# Side-chain replacements in a nanobody against UNC-89

The target was muscle M-line assembly protein UNC-89.

Target sequence: MRLLAVVSKLTGVSTTVESSAVTLNAPSIVKLSVARDEISQLTRINQDLMVTLHSGETITIKNFYVTNDLGASQLVWRKAMARYGG

Starting nanobody, numbered sequentially: QVQLVESGGGSVQAGGSLRLSCAASGRTSSIGLMAWFRQAPGKERENVAVIILPVGKKYYAESVKGRFTISRDNAKNTVYLQMNSLKPEDTAVYYCAAADGALVIDVNSDGIKYWGQGTQVTVSS

Predicted structure:
């Protein structure tokens, strides 16, 4: 299971979810605890987003593509560390 | 360079069952998901079920959840749609579909690259 943080654009409340699925009740910022290179596929199906990781894990975010006056939901992942490689 | 061939369509009375098959051939190693769609007369084509490959994660439209099951034969590039408790509103042409693997796939837009010819399912009351 991967840790998710969901910040509702309606209420501003941040909720932590330790689950492979979450249903959004409002446009939200969904923060994944994984780096971008861990993600193998982002699949839109109807109003839902499925995030597939290279490990084979999937995370389902229902209503991710539902929009209203508050805008659209956003997916954010852990930023890659800057690397010194000169 | 993927070909999809559906089979298993036909006529059945309400409450009955049918099993659709979709055989994929060609350069199938590039496929990232397979799906079933259907189109009833006068309606837009709609997604019914998806299976993400190779992980096997499944998705169903609400109208078929609990009645239809998508599955695959691990030894073949074949997916199935088991349709139980069929209703007259399930009458449609059913299409097998596939997309190449990619970071982003939109199943309900231009993300589907390969389509079968379709197989008719007719459910009479």
């Amino acid at each position: 299971m991967r840790l998710l943080a969901v910040v509702s654009k309606l209420t501003g409340v941040s909720t932590t979810v330790e689950s492979s699925a979450v249903t959004l009740n409002a446009p939200s910022i969904v923060k994944l605890s994984v780096a971008r290179d861990e993600i193998s596929q982002l699949t839109r199906i109807n109003q839902d987003l499925m995030v597939t990781l290279h490990s084979g894990e999937t995370i389902t975010i229902k209503n991710f593509y539902v929009t209203n006056d508050l805008g659209a939901s956003q997916l954010v992942w852990r930023k890659a560390m800057a690397r010194y490689g000169g | 360079q993927v070909q999809l061939v559906e089979s298993g369509g036909g006529s059945v009375q309400a409450g009955g069952s049918l099993r659709l098959s979709c055989a994929a051939s060609g350069r199938t190693s590039s496929i990232g998901l397979m799906a079933w769609f259907r189109q009833a007369p006068g309606k837009e084509r709609e997604n019914v079920a998806v299976i993400i490959l190779p992980v096997g994660k499944k998705y169903y439209a609400e109208s078929v959840k609990g009645r239809f099951t998508i599955s695959r034969d691990n030894a073949k590039n074949t997916v199935y749609l088991q349709m139980n408790s069929l209703k007259p509103e399930d009458t449609a042409v059913y299409y097998c579909a596939a997309a190449d693997g990619a970071l982003v796939i939109d199943v309900n837009s231009d993300g589907i690259k390969y389509w079968g010819q379709g197989t008719q399912v007719t459910v009479s009351s």

All structures and outcomes were computed rather than measured, with each change in binding reflecting how a structure prediction model rated that mutant's interface.

## p.Ala102Arg/p.Val104Phe

In the binder's CDR3, Ala102 grazed target Ser40 and Gln41, while Val104 rested on target Leu42. The mutant ranked better and became the best design so far. Arg102 remained peripheral, and Phe104 still lay against Leu42. Its larger side chain may have covered that hydrophobic residue more fully, although neither replacement was tested alone.

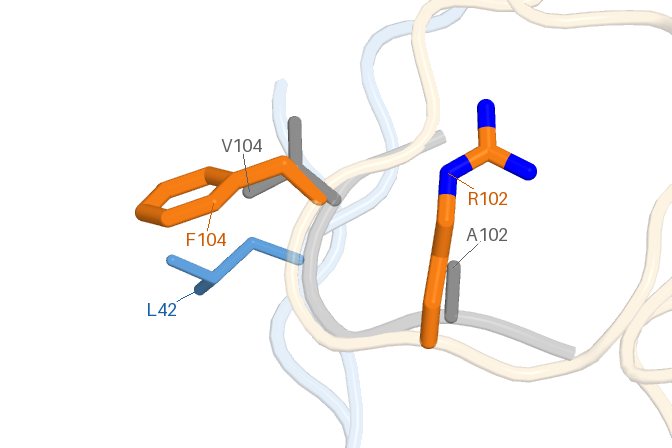
The p.Ala102Arg/p.Val104Phe replacements near target Leu42, with old side chains in gray, new ones in orange and target residues in blue. The close-ups each come from a single predicted structure, whose polar contacts are dashed; some don't hold up in repeat predictions, and the text doesn't count them.

## p.Lys57His/p.Asn108Gln

Lys57 in CDR2 lay against target Met50 and Thr58, and Asn108 in CDR3 hydrogen-bonded to target Asn46. This pair ranked worse than the best design so far. Gln108 kept the bond, but His57 retained only the Thr58 contact, perhaps because its ring lacked lysine's flexible reach.

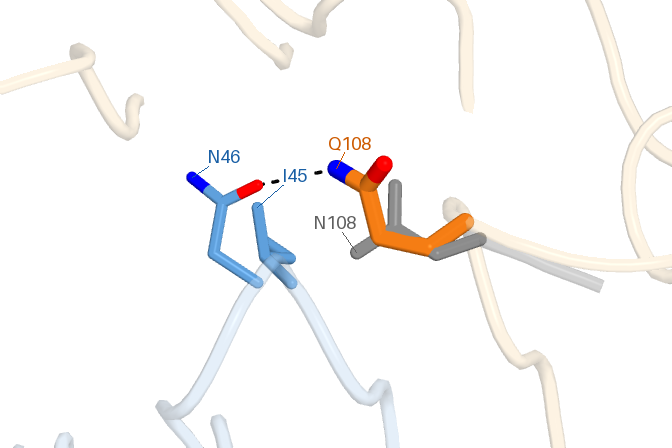
The p.Asn108Gln replacement beside target Ile45 and Asn46.

## p.Tyr59Ile/p.Leu103Tyr

Tyr59 in CDR2 contacted target Ile45 and Asp48 and hydrogen-bonded to Asn46, while the backbone of binder Leu103 paired with that of target Leu42. The mutant ranked far worse. It could not be placed reliably on the target, so no contacts were available to explain the drop.

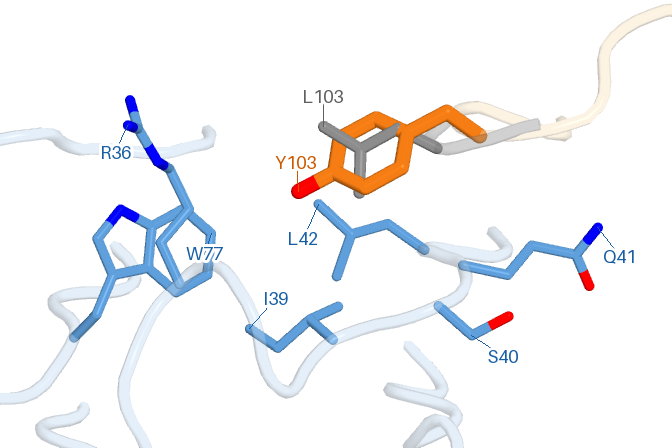
The p.Leu103Tyr replacement with target Arg36, Ile39, Ser40, Gln41, Leu42 and Trp77.

## p.Val50Trp/p.Leu103Trp

Binder Val50 sat against target Ile45, and binder Leu103 shared a backbone hydrogen bond with target Leu42. With tryptophan at both positions, the design ranked far worse. No dependable pose emerged. Either bulky ring might have obstructed the close approach that backbone pairing requires.

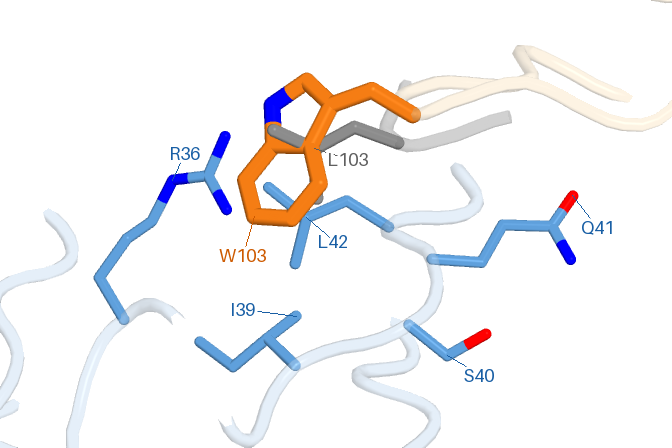
The p.Leu103Trp replacement among target Arg36, Ile39, Ser40, Gln41 and Leu42.

## p.Lys57Ser/p.Lys58Thr

Binder Lys57 leaned on target Met50 and Thr58, whereas its neighbor Lys58 had no consistent partner. The mutant ranked better, and both replacements joined Arg102 and Phe104 in the best design so far.

Ser57 hydrogen-bonded to the backbone of target Gly56, and binder Thr58 brushed target Met50. Elsewhere, binder Gly32 gained a backbone hydrogen bond to target Gln41, and binder Ile52 settled against target Gln41 and Thr52, although binder Tyr59 stopped packing against target Asp48. Trading long, charged side chains for short hydroxyl-bearing ones may have let the nanobody seat differently, but the credit could not be divided between them.

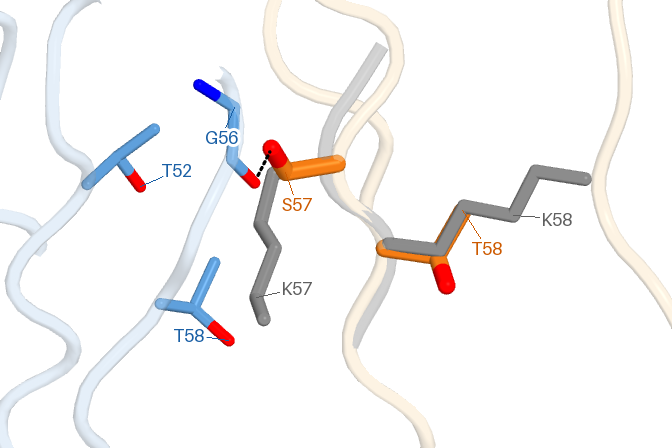
The p.Lys57Ser/p.Lys58Thr replacements near target Thr52, Gly56 and Thr58, with the old binder laid onto the new pose.

## p.Leu33Val/p.Pro54Ser

Leu33 in CDR1 skimmed target Gln41 and Thr43, and Pro54 in CDR2 made no lasting contact. The ranking was about the same, so neither replacement was kept. Val33 grazed Gln41, and Ser54 grazed target Ser40. The backbones of binder Arg102 and Leu103 took over hydrogen bonding to Gln41 from binder Gly32, while binder Ile52 left target Thr52. These gains and losses may have balanced.

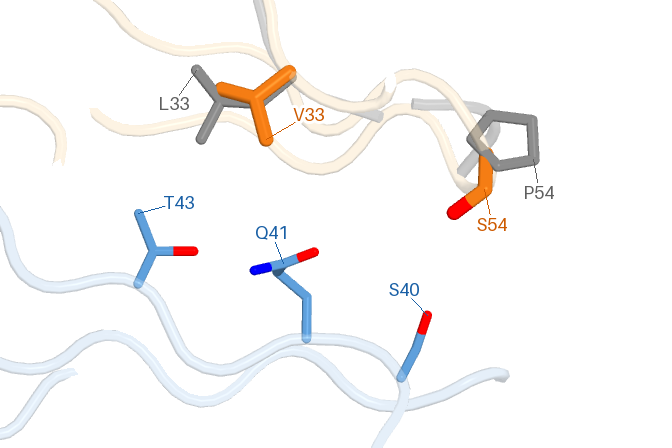
The p.Leu33Val/p.Pro54Ser replacements with target Ser40, Gln41 and Thr43.

## p.Tyr59Val/p.Asn108Leu

Binder Tyr59 now lay across target Ile45 and Met50 and hydrogen-bonded to Asp48, while binder Asn108 bonded to the backbone and side chain of target Asn46. The mutant ranked far worse, and its placement was uncertain. Valine lacks the ring's broad surface and leucine's side chain cannot hydrogen-bond, so either change could have contributed.

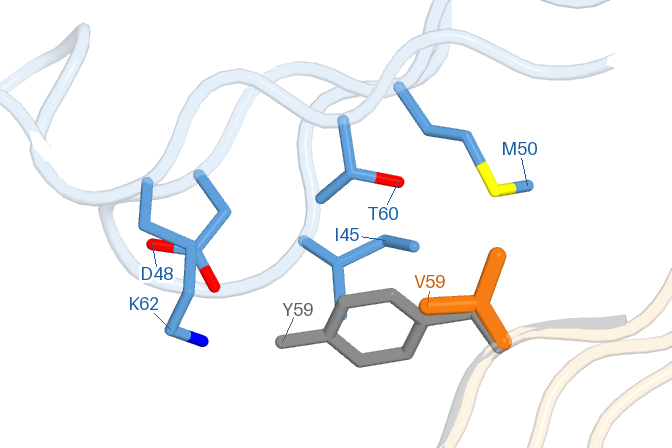
The p.Tyr59Val replacement near target Ile45, Asp48, Met50, Thr60 and Lys62, with the mutant laid onto the earlier design's pose.

## p.Tyr59Asn/p.Phe104Leu

Binder Tyr59 touched target Ile45, Asp48 and Met50, and binder Phe104 spanned target Leu42 and Arg44. Without these rings, the design ranked worse. Asn59 lost the Asp48 bond, and Leu104 reached only Leu42. Binder Val55 picked up target His54, but binder Asn47 and Val50 left Ile45, and the salt bridge from binder Glu62 to target Lys62 disappeared. The smaller side chains probably covered their patches less completely.

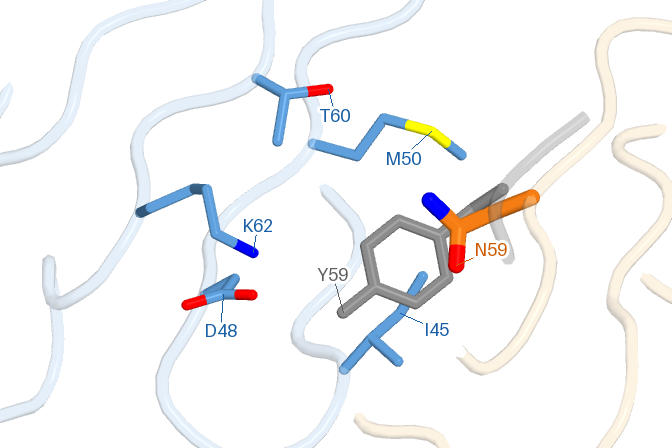
The p.Tyr59Asn replacement facing target Ile45, Asp48, Met50, Thr60 and Lys62.

## p.Val55Thr/p.Tyr59Trp

Binder Val55 rested on target Gly56, while binder Tyr59 covered target Ile45 and Met50 and bonded to Asp48. This mutant ranked about level with the best design so far and was not adopted. Thr55 added a hydrogen bond to target Thr58. Trp59 lay against target Ile45, Asn46 and Asp48 and kept the Asp48 bond, suggesting that another large aromatic could serve here. Binder Gly32 and Ile52 lost their hold on target Gln41, possibly offsetting the gains.

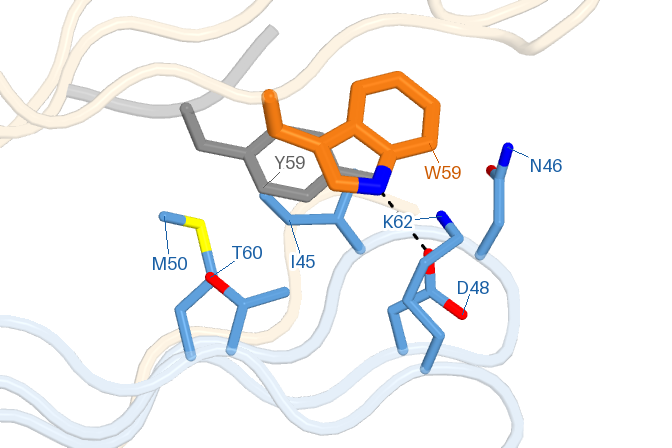
The p.Tyr59Trp replacement with target Ile45, Asn46, Asp48, Met50, Thr60 and Lys62.

## p.Leu33Pro/p.Leu103Gln

Binder Leu33 lightly touched target Gln41 and Thr43. Binder Leu103 nestled against target Arg36 and Leu42, pairing with the latter's backbone. The result ranked far worse and gave no trustworthy pose. Proline might have distorted CDR1, and polar glutamine might have been a poor match for the surface that leucine had covered.

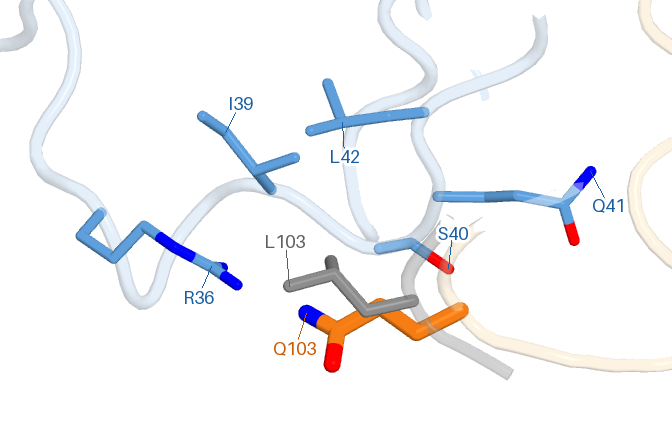
The p.Leu103Gln replacement near target Arg36, Ile39, Ser40, Gln41 and Leu42.

## p.Gly32Val/p.Thr58Val

The backbone of binder Gly32 hydrogen-bonded to target Gln41, and binder Thr58 just reached target Met50. The double valine mutant ranked worse. Val58 kept its faint contact, but Val32 merely brushed Gln41, without the bond. Glycine may have allowed a backbone shape that branched valine disfavors, though losing the threonine hydroxyl could also have mattered.

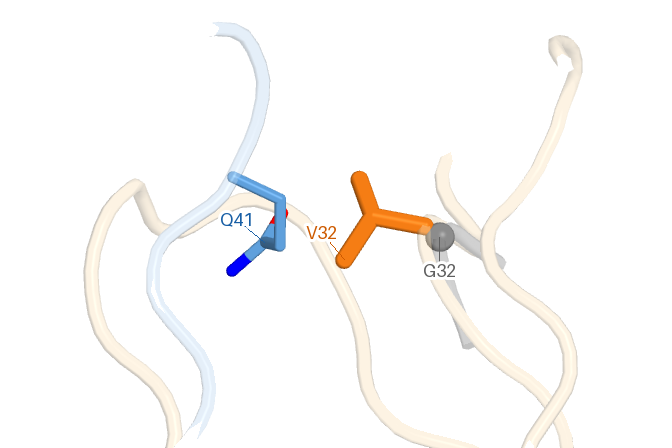
The p.Gly32Val replacement beside target Gln41.

## p.Tyr59Gly/p.Asn108His

Binder Tyr59 engaged target Ile45, Asp48 and Met50, while binder Asn108 hydrogen-bonded to target Asn46. Replacing both gave a design that ranked worse. Gly59 hardly reached Ile45 and Met50, and His108 lay against target Arg44 instead of bonding to Asn46. Binder Asn47 and Val107 also stopped packing against Ile45. A new salt bridge from binder Asp106 to Arg44 apparently could not repay these losses.

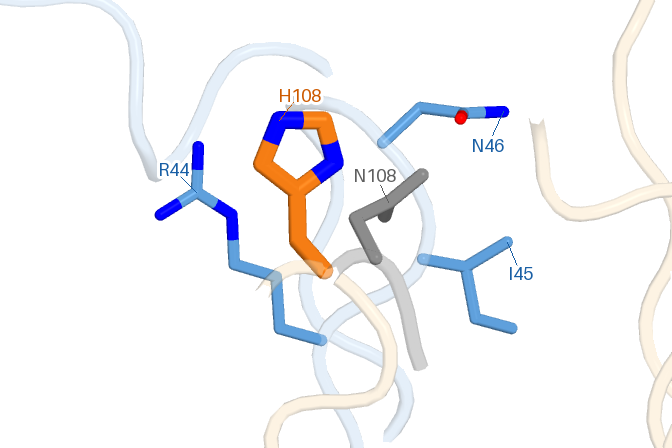
The p.Asn108His replacement with target Arg44, Ile45 and Asn46.

## p.Leu33Ser/p.Tyr59His

Binder Leu33 made glancing contact with target Gln41 and Thr43, and binder Tyr59 met target Ile45, Asp48 and Met50. This combination ranked far worse. Ser33 still grazed Gln41 and His59 still covered Ile45 and Met50, but the Asp48 bond and the salt bridge to target Lys62 were gone. Those modest changes did not fully explain so large a fall.

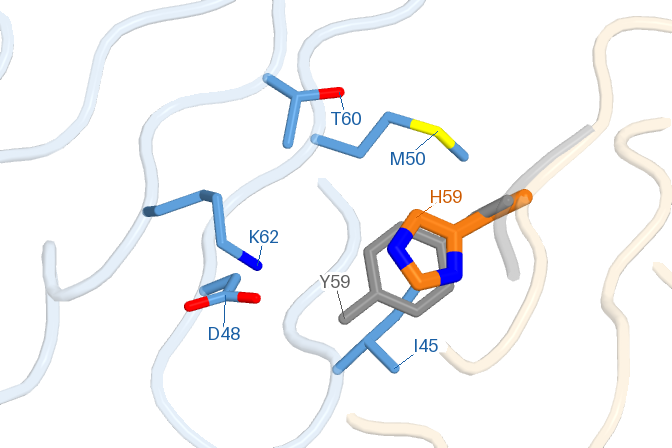
The p.Tyr59His replacement among target Ile45, Asp48, Met50, Thr60 and Lys62.

## p.Leu103Thr/p.Phe104Tyr

Binder Leu103 sat against target Arg36 and Leu42, and its neighbor Phe104 covered target Leu42 and Arg44. Compared with the best design so far, the pair ranked worse. Tyr104 preserved both ring contacts, whereas Thr103 kept only the backbone bond to Leu42. Binder Gly32 also lost its bond to target Gln41, and binder Ile52 left target Thr52. Threonine may have been too short and polar to stand in for leucine, though a cost from the tyrosine hydroxyl could not be excluded.

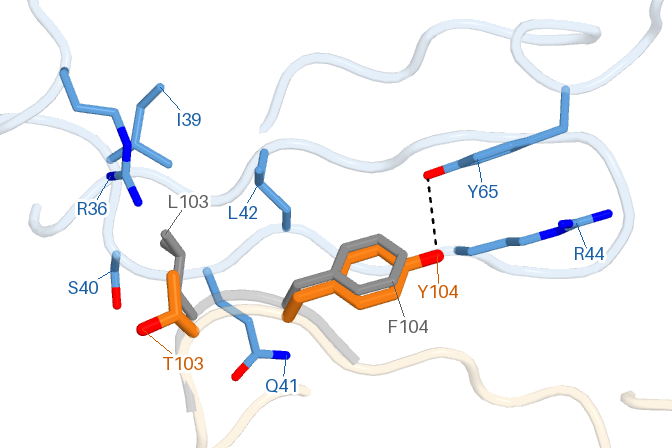
The p.Leu103Thr/p.Phe104Tyr replacements with target Arg36, Ile39, Ser40, Gln41, Leu42, Arg44 and Tyr65.

## p.Leu33Ser/p.Arg102Gln

Binder Leu33 and Arg102 both skimmed target Gln41, with Leu33 also near target Thr43. The mutant ranked far worse. Both new residues still brushed Gln41, and binder Val107 gained contact with target Thr43. However, binder Gly32 lost its bond to Gln41, and binder Asn108 lost its bond to the side chain of target Asn46. Leucine at position 33 may have supported the binding loops from within, which would fit the earlier tolerance of similarly hydrophobic valine.

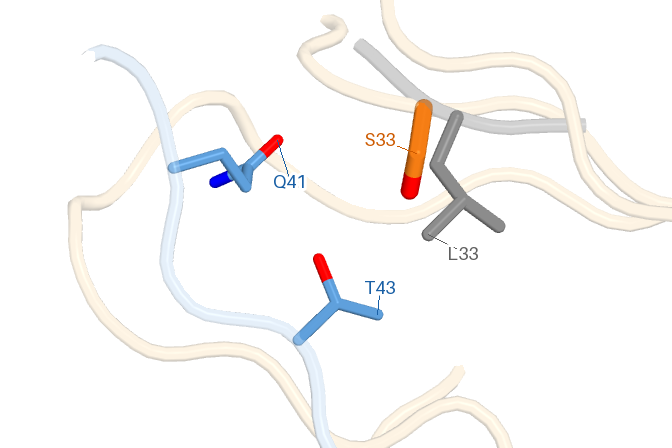
The p.Leu33Ser replacement near target Gln41 and Thr43.

## p.Val50Thr/p.Asp106Ser

Binder Val50 touched target Ile45, and Asp106 in CDR3 lay along target Arg44. The ranking was essentially unchanged, and the replacements were not carried forward. Thr50 had no consistent partner, and Ser106 only grazed Arg44. Binder Val55 gained target His54, but several other contacts lapsed, including the salt bridge to target Lys62. The contacts did not explain the level result, though it hinted that neither original side chain was essential.

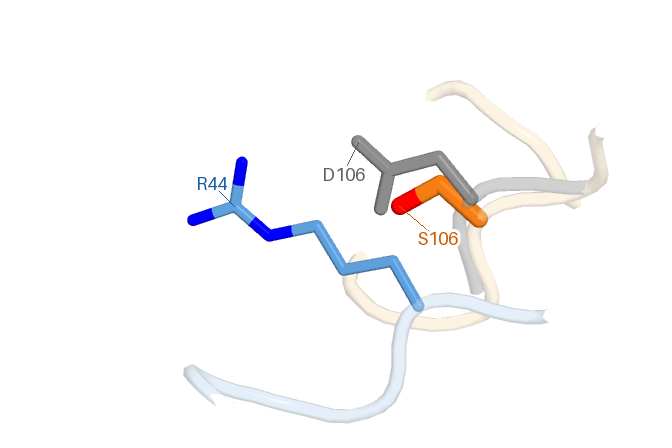
The p.Asp106Ser replacement beside target Arg44.

## p.Tyr59Thr/p.Ile105Leu

Binder Tyr59 contacted target Ile45, Asp48 and Met50. Ile105 in CDR3 leaned on target Gln41 and formed backbone hydrogen bonds with target Leu42 and Arg44. This mutant ranked far worse. Leu105 reproduced the isoleucine's contacts, but Thr59 held only Met50. Binder Phe104 left Arg44, and binder Asn108 lost a bond to target Asn46. The missing ring may have loosened the interface, or leucine's different branching may have shifted CDR3.

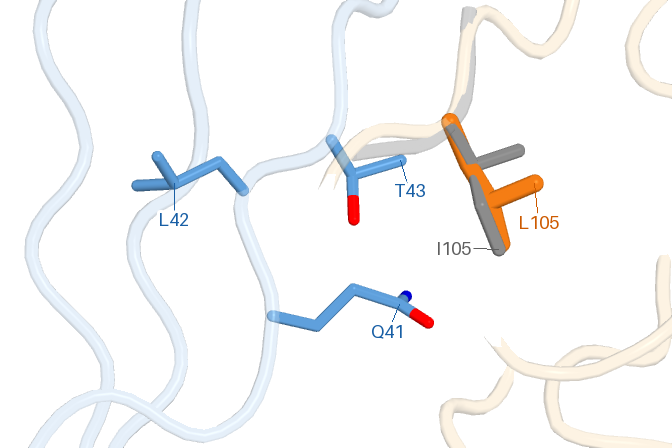
The p.Ile105Leu replacement with target Gln41, Leu42 and Thr43.

## p.Tyr59Phe/p.Arg102Gln

Binder Tyr59 rested on target Ile45 and Met50 and bonded to Asp48, while binder Arg102 just reached target Gln41. The mutant ranked on a par with the best design so far, which stayed in place. Phe59 kept both hydrophobic contacts without the hydrogen bond, Gln102 still grazed Gln41, and binder Asn47 left Ile45. The ring at 59 therefore seemed to matter more than its hydroxyl. Tolerance of Gln102 also pointed to Ser33 as the likelier cause of the fall with p.Leu33Ser/p.Arg102Gln.

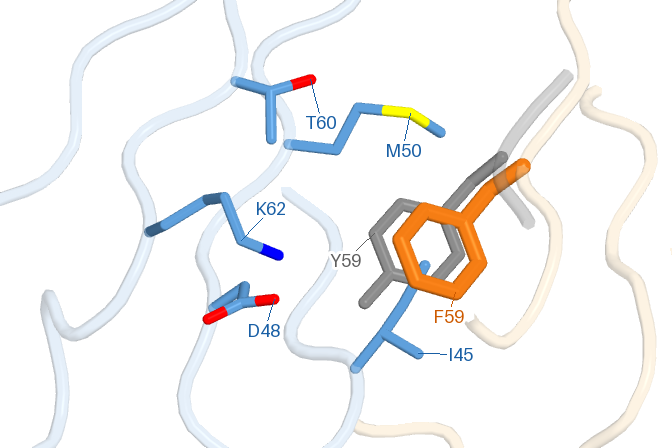
The p.Tyr59Phe replacement facing target Ile45, Asp48, Met50, Thr60 and Lys62.

## The final design: p.Lys57Ser/p.Lys58Thr/p.Ala102Arg/p.Val104Phe

The best design overall carried these four replacements. It ranked far better than the starting nanobody, and its interface was predicted with moderate confidence.

Final sequence: QVQLVESGGGSVQAGGSLRLSCAASGRTSSIGLMAWFRQAPGKERENVAVIILPVGSTYYAESVKGRFTISRDNAKNTVYLQMNSLKPEDTAVYYCAAADGRLFIDVNSDGIKYWGQGTQVTVSS

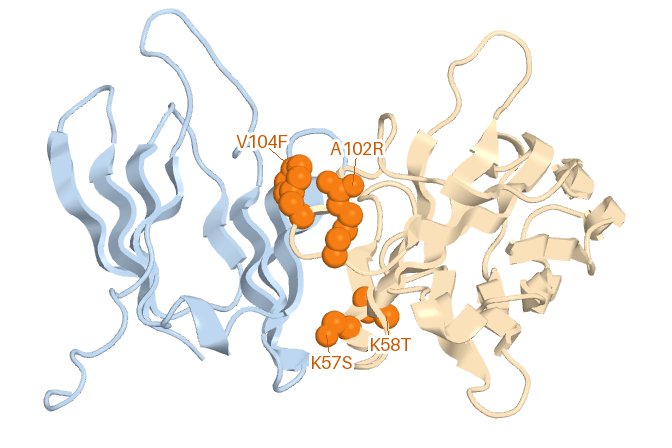
The whole final complex, with the target in pale blue, the binder in pale orange and the side chains that differ from the start as orange spheres.

## What the predictions favored

The modelled interface centered on binder residues 103, 105 and 107, whose backbones paired with the target strand at Leu42 and Arg44. Along that stretch, the predictions favored leucine at 103, phenylalanine at 104 over target Leu42 and Arg44, and asparagine at 108 to hydrogen-bond with target Asn46.

In CDR2, they favored a large aromatic at 59 against target Ile45, with tyrosine, phenylalanine and tryptophan all appearing in comparably ranked designs. Serine and threonine together were preferred to lysines at 57 and 58. In CDR1, the preference was for glycine at 32, bonding to target Gln41, and leucine or valine at 33.

Choices to avoid included aromatic or polar residues at 103, smaller residues at 59, serine or proline at 33, and replacement of Asn108. Because every mutant changed two positions, each of these preferences remained an inference from paired replacements.